Amino acid replacements in a minibinder against a bacterial phage tail protein

The target was a phage tail protein from bacteria.

Target sequence: MKSGDIRECSINNRLFDVVTGSDVTFRTSGYQNETEATGNGGIHVTQRRKLGGFDGLPVLLDHDRGDLEFLQAAADSGDKVPCYLTLVDGTTYRGDLVIVDVLDANTGTGQVEITASGPKFEQI

Starting binder sequence: SDEEDERFKKFIPYLRFRIKLLRKKGSGKKTKKKIKQLKQKLIEEYERDPSTAEKFAEQLKKLKEKEKQQ

Computed backbone of the complex, before any changes:
Amino acid sequence: MKSGDIRECSINNRLFDVVTGSDVTFRTSGYQNETEATGNGGIHVTQRRKLGGFDGLPVLLDHDRGDLEFLQAAADSGDKVPCYLTLVDGTTYRGDLVIVDVLDANTGTGQVEITASGPKFEQI
Amino acid sequence: SDEEDERFKKFIPYLRFRIKLLRKKGSGKKTKKKIKQLKQKLIEEYERDPSTAEKFAEQLKKLKEKEKQQ
């Protein structure tokens, strides 16, 4: 699990501003090796796949662009959509993710929290 | 792989439905925390053994059948 200041994100080819100062965590995809002792004192190594994505990413909406409807449609599709995160230092992570949750916009703040997951989400 | 992709396609609808059920029970900070914990739990379970997606698919069918009985 990684954290850092995120400047912006792209969800289904639309760019969103991310609320600054948020302590947002995200996960890169990959494999994790697990070792298990066998009954004869040997070692068995198993690779376990780890999903990538982000959890509760707070994005700012532009209602004139129909951003809420756009995000809800991506979520309702259930399909993987192209996403990336760009951190303030320029580091970018990319992958095809399914939008798992779009937590209600606070109409007073114009933002929603997005959760997305996929089998591939890596630094580029 | 195609097998991994098929398992992911079974896992995600289950995750989304479980979140939907929690959102029906309430809103606010307590419900948000429960949803975050549920997401983390189910993702970790899937990562540990992706074949559990088959179990999740069967459980989803049962949950949807119960929802229709209303």

All structures and binding outcomes described here were predicted by computer, not measured.

The first mutant, F8T/R16Y/Y46W, was expected to reduce affinity greatly. In the starting binder, Phe8 lay against the target's Leu51, Lys80, Val98, Gly118 and Pro119, Arg16 hydrogen-bonded to the backbone of target Ala75 and Ile99, and Tyr46 rested on Leu51. The mutant could not be placed reliably on the target, and no single replacement could be blamed.

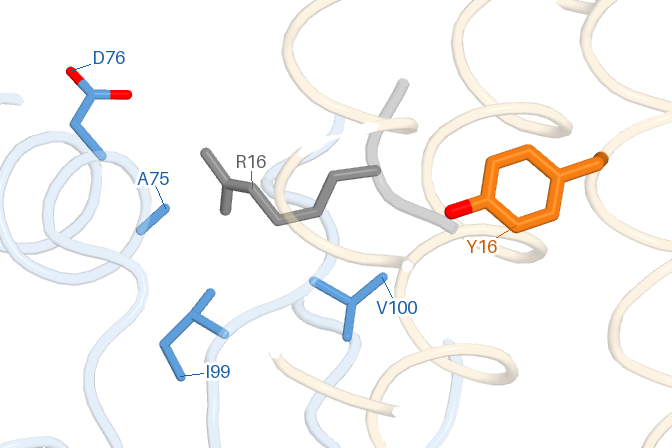
R16Y laid onto the parent's pose near target Ala75, Asp76, Ile99 and Val100, with the old side chain gray, the new one orange and target residues blue. Here and below, any dashes link polar atoms that lie close in one sampled model; a bond that most other predictions lack is treated as absent in the text.

With F11H, the modelled interaction became much weaker, and no dependable binding position emerged. Phe11, in the binder's first helix, had only grazed the target's Leu51, so its contacts did not explain so large a loss. A polar ring may have been unwelcome there.

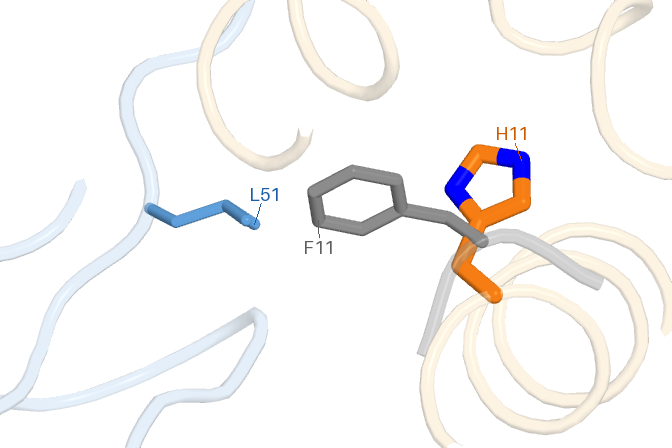
F11H beside target Leu51.

D5E was expected to enhance affinity. Asp5 had hardly reached the target's Lys80, whereas glutamate, longer by one methylene group, formed a salt bridge with it, probably thanks to that extra reach. Binder Ile19 also gained contact with target Val100. This mutant became the parent sequence, the design on which subsequent replacements were made and against which they were judged.

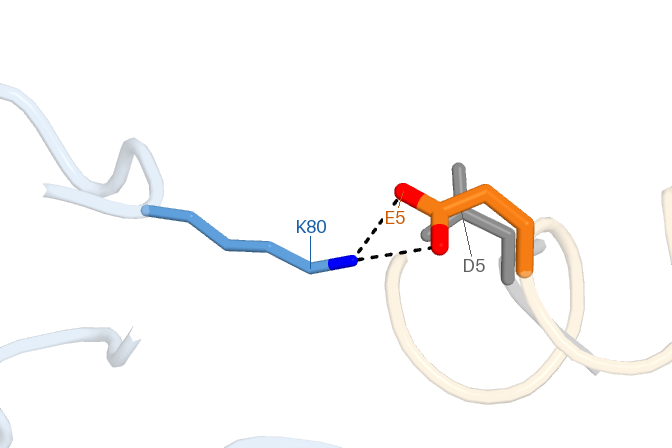
D5E beside target Lys80.

Predicted affinity fell sharply with I35K/I43N/Y46L, in the binder's second helix. Ile35 had brushed the target's Asp101, while Ile43 and Tyr46 had both rested on its Leu51. Less hydrophobic cover for that leucine might have contributed, but the mutant had no trustworthy pose and the replacements could not be separated.

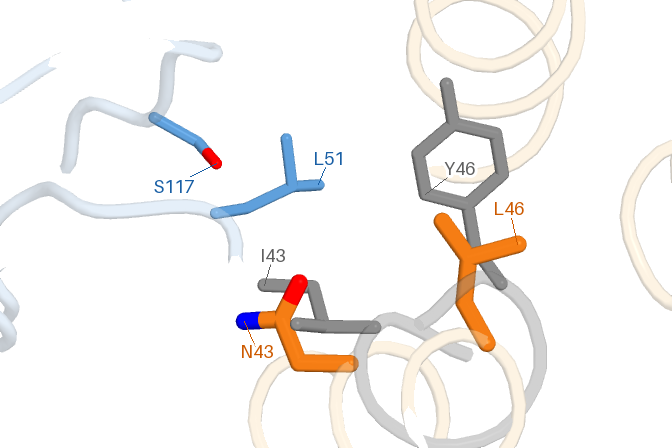
I43N and Y46L near target Leu51 and Ser117.

R23Y weakened the modelled interaction. Binder Arg23 had formed a salt bridge with the target's Asp101 and leaned on Leu103. The uncharged tyrosine kept only the leucine contact, which suggested that the charge mattered. Binder Ile19 also lost touch with target Val100 and Asp101, and binder Lys32 lost its salt bridge to target Glu113.

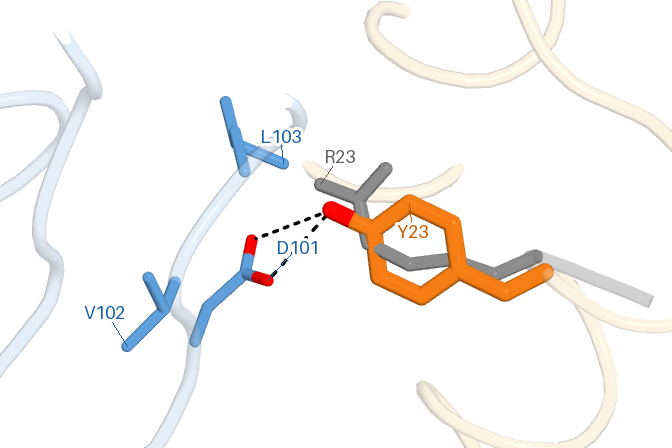
R23Y near target Asp101, Val102 and Leu103.

For K9Y/I12M/Y46F, the modelled interaction got stronger. Binder Lys9 had made no lasting contact, but tyrosine lay against the target's Lys80 and hydrogen-bonded to its backbone. Met12 kept the isoleucine's contact with target Val98 but not Val100. Phe46 sat on target Leu51 as tyrosine had, while binder Phe11 drew away from it. The new Tyr9 contacts offered a plausible explanation, though that replacement was not tested alone. All three entered the parent sequence.

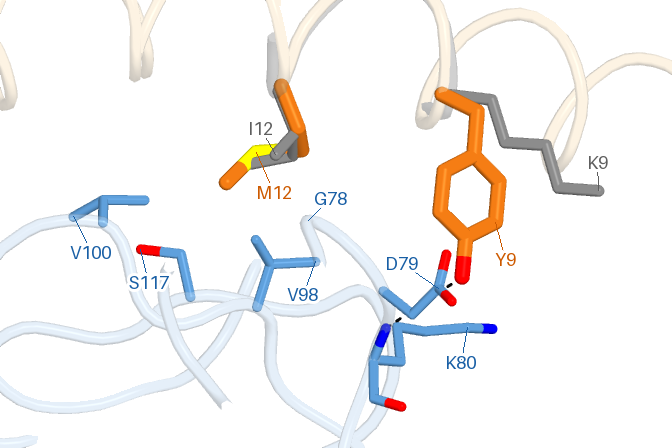
I12M and K9Y near target Asp79, Lys80, Val98 and Val100.

A large drop in affinity was predicted for R16A. Alanine still touched the target's Val100 but could not supply arginine's hydrogen bond to the backbone of Ala75. The first helix appeared to shift: Glu5 and Phe8 lost target Lys80, Phe8 also lost Val98, and new contacts arose with target Asp96, Ser117 and Pro119. The long arginine had probably helped hold this helix in place.

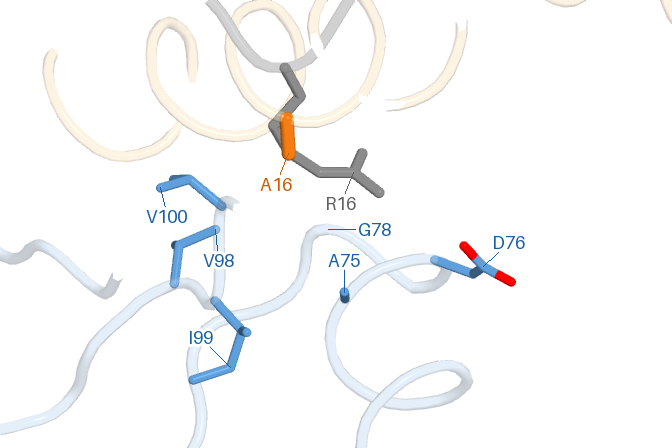
R16A near target Ala75, Asp76, Ile99 and Val100.

E4K/R16I/R48H was expected to reduce affinity severely. At binder position 4, a salt bridge with the target's Arg49 gave way to two neighbouring positive charges. Ile16 kept the contact with target Val100 but lost the hydrogen bond to Ala75. The binder's His48 added hydrogen bonding to the target's Arg48, yet this evidently did not compensate. Either of the first two replacements could have caused the loss.

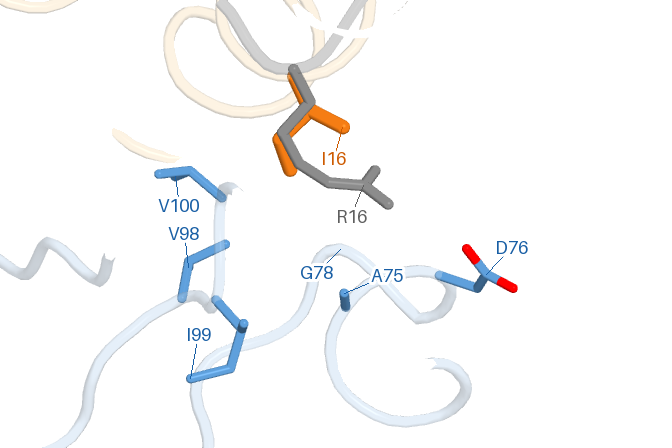
R16I near target Ala75, Asp76, Ile99 and Val100.

E47K made the modelled interaction far weaker and left the binder's placement uncertain. Binder Glu47 had formed salt bridges with the target's Arg27 and Lys50 and a hydrogen bond to the backbone of Leu51. Reversing its charge beside this basic patch probably turned attraction into repulsion.

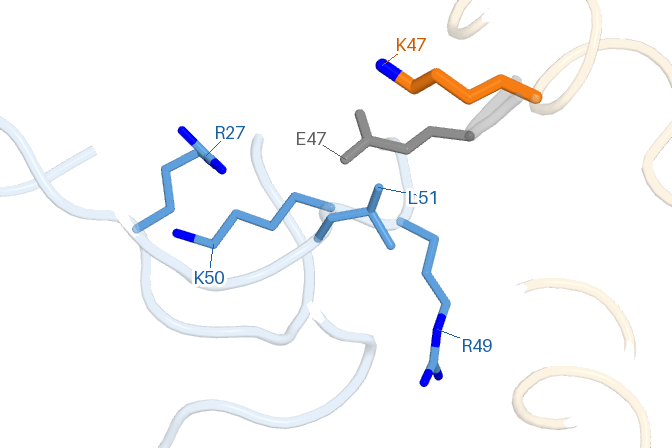
E47K near target Arg27, Arg49, Lys50 and Leu51.

F11L was expected to lower affinity. Both side chains made only glancing contact with the target's Leu51. Elsewhere, binder Tyr9 lost its hydrogen bond to the backbone of target Lys80, while Met12 gained contact with target Ser117. Together with F11H, this hinted that phenylalanine acted indirectly, perhaps by supporting the binder's own packing.

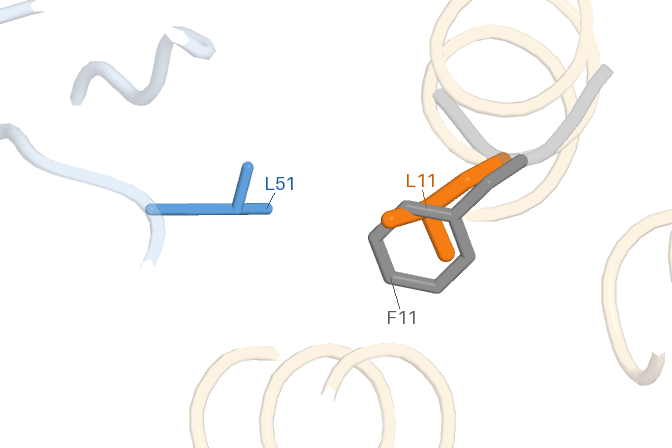
F11L beside target Leu51.

The modelled interaction grew stronger with I43R. Isoleucine had rested on the target's Leu51, whereas arginine lay against the target's Arg27 despite their like charges. Binder Phe11 regained Leu51, and Phe8 and Met12 reached target Ser117, although Ile19 lost Val100 and Glu47 lost its salt bridge to Arg27. Arginines can stack, and the first helix may have seated better, but these mixed changes gave no clear explanation. Arg43 was kept in the parent sequence.

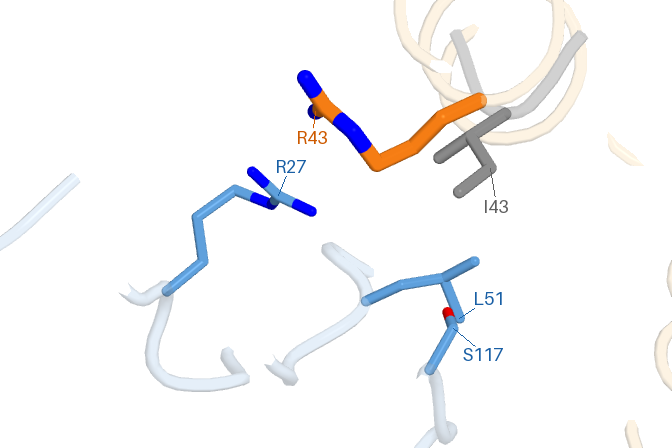
I43R near target Arg27, Leu51 and Ser117.

E3Q/P13S/K32R was expected to enhance affinity. Binder positions 3 and 13 had no persistent target contact before or after. Arg32 preserved lysine's salt bridge with the target's Glu113 and also leaned on Leu103, while binder Met12 gained contact with target Val100. Removing a proline might also have steadied the first helix, so the credit could not be assigned. This mutant became the parent sequence.

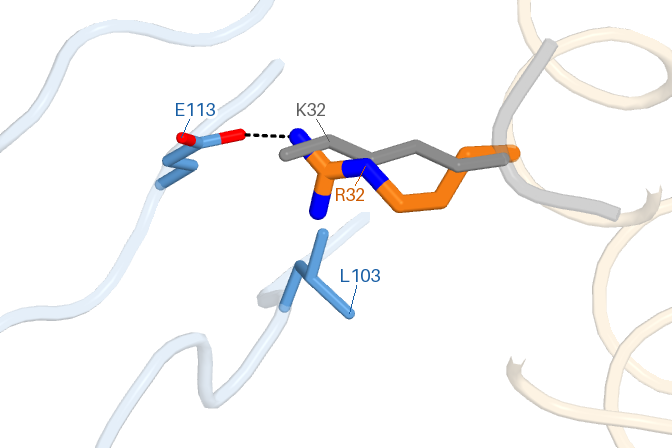
K32R near target Leu103 and Glu113.

F8Y, which added just a hydroxyl group, was expected to reduce affinity greatly. Tyrosine kept most of phenylalanine's contacts and hydrogen-bonded to the backbone of the target's Val98 and Ser117, but it lost Leu51. Binder Tyr9 also lost a hydrogen bond to target Asp79, Met12 lost Val100, and the backbone hydrogen bond between the Arg48 residues of the two chains disappeared. Accommodating the hydroxyl probably disturbed a snug fit, at a cost the new hydrogen bonds did not repay.

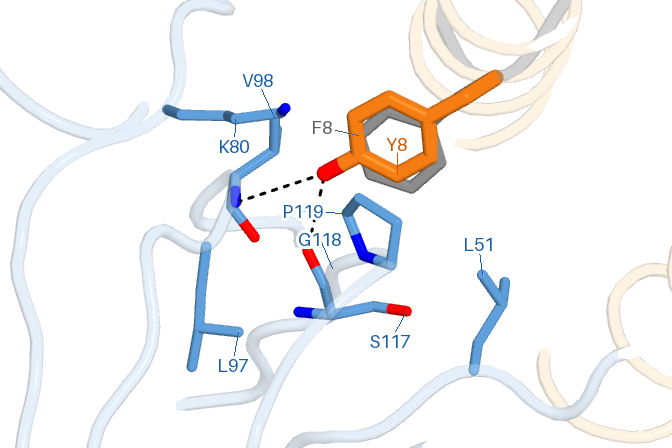
F8Y among target Leu51, Lys80, Val98, Ser117, Gly118 and Pro119.

E4D left predicted affinity essentially unchanged. The shorter aspartate scarcely reached the target's Arg49, with which glutamate had formed a salt bridge, while binder Arg16 gained a hydrogen bond to the backbone of target Asp76. Either the salt bridge contributed little or the new bond offset its loss. The parent sequence retained Glu4.

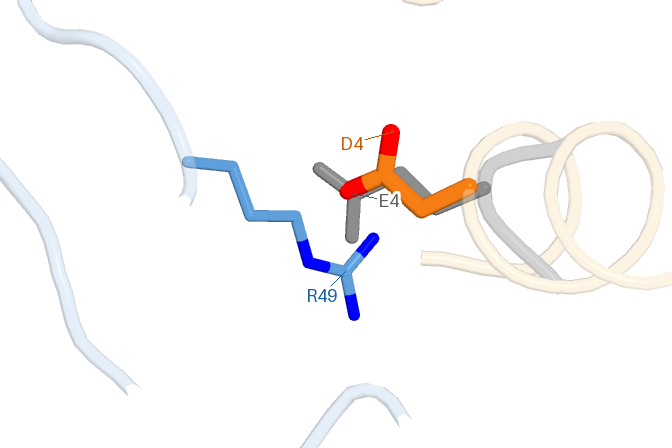
E4D beside target Arg49.

With E47Y, the modelled interaction got weaker. Like glutamate, tyrosine lay against the target's Lys50 and hydrogen-bonded to the backbone of Leu51, and it added packing on that leucine. However, binder Arg43 left target Arg27 for a salt bridge with Asp55, Lys39 lost its packing on target Thr115, and Met12 lost target Val100. The bulky, neutral ring may have unsettled its neighbours while complementing the basic patch less well.

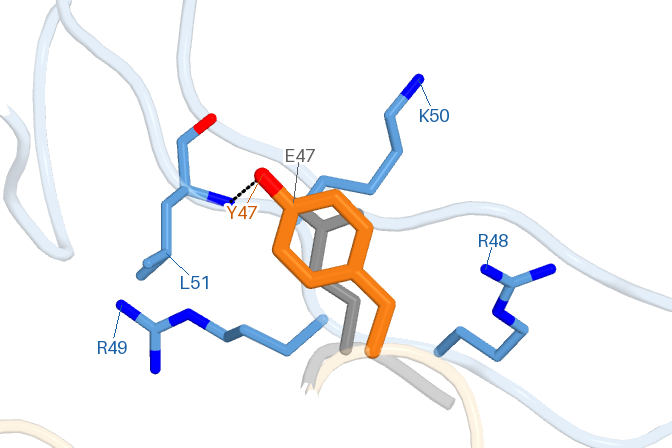
E47Y near target Arg48, Arg49, Lys50 and Leu51.

E5I was expected to reduce affinity. Isoleucine made no stable target contact, and the salt bridge to the target's Lys80 was gone. Taken with D5E, this suggested that binder position 5 benefited from both a negative charge and sufficient length.

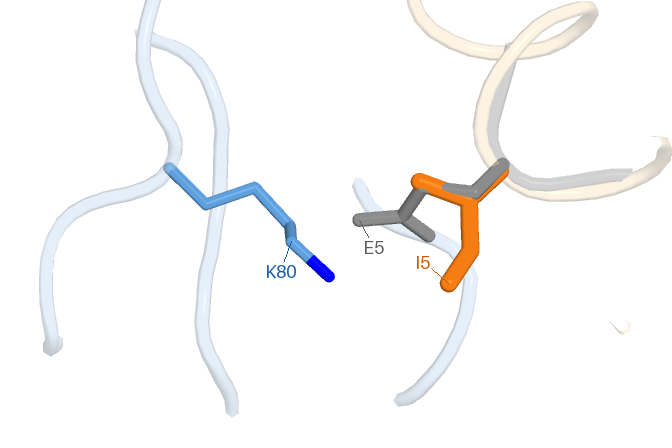
E5I beside target Lys80.

The modelled interaction was much weaker for F8Q/M12V/E47F, which yielded no credible pose. In the parent sequence, Phe8 had occupied the target site around Leu51, Val98 and Pro119, Met12 had spanned target Val98, Val100 and Ser117, and Glu47 had engaged target Lys50 and Leu51. Earlier mutants made positions 8 and 47 likely suspects, but the individual effects remained unknown.

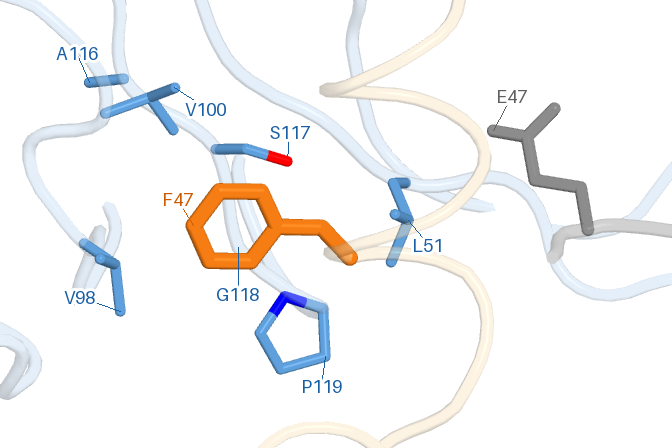
E47F laid onto the parent's pose, with target Leu51, Val98, Val100, Ser117 and Pro119 among the residues drawn.

The best design was therefore the parent sequence carrying E3Q/D5E/K9Y/I12M/P13S/K32R/I43R/Y46F. Its interface was modelled with confidence, and it was expected to bind far more strongly than the starting binder.

Final binder sequence: SDQEEERFYKFMSYLRFRIKLLRKKGSGKKTRKKIKQLKQKLREEFERDPSTAEKFAEQLKKLKEKEKQQ

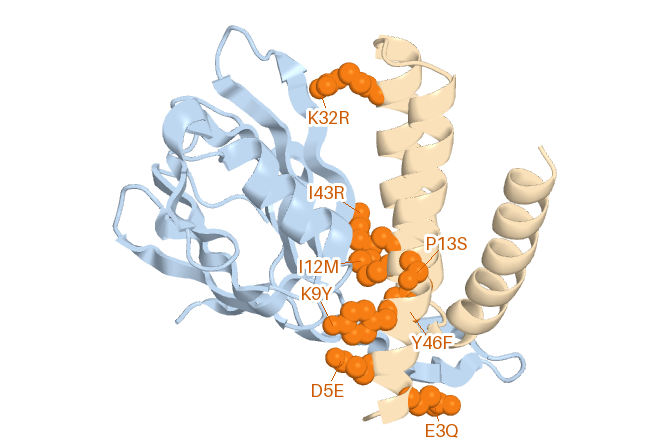
The final complex, with the target pale blue, the binder pale orange and side chains that differ from the start shown as orange spheres.

Overall, the predictions favored a binder that covered the target's hydrophobic surface at Leu51, Val98 and Val100 and matched the charges around it. On the first helix, they favored phenylalanine at position 8 for the site by Leu51, Val98 and Pro119, phenylalanine at 11, and arginine at 16 to reach the backbone of Ala75. Glu5 suited the target's Lys80, and Arg23 suited its Asp101. Tyr9 and Met12 added to this face, though they were introduced only as part of a group.

On the second helix, the predictions favored glutamate at 47 beside the target's Lys50 and Leu51, and arginine over isoleucine at 43. The best design also had Phe46 on Leu51, Arg32 paired with Glu113 and Lys39 paired with Asp55, none of them tested alone. Binder position 4 tolerated either acidic residue. The changes to avoid, according to the predictions, were a hydroxyl on the ring at 8, histidine or leucine at 11, loss of the charged side chains at 5, 16 or 23, and a bulky ring or, especially, a positive charge at 47.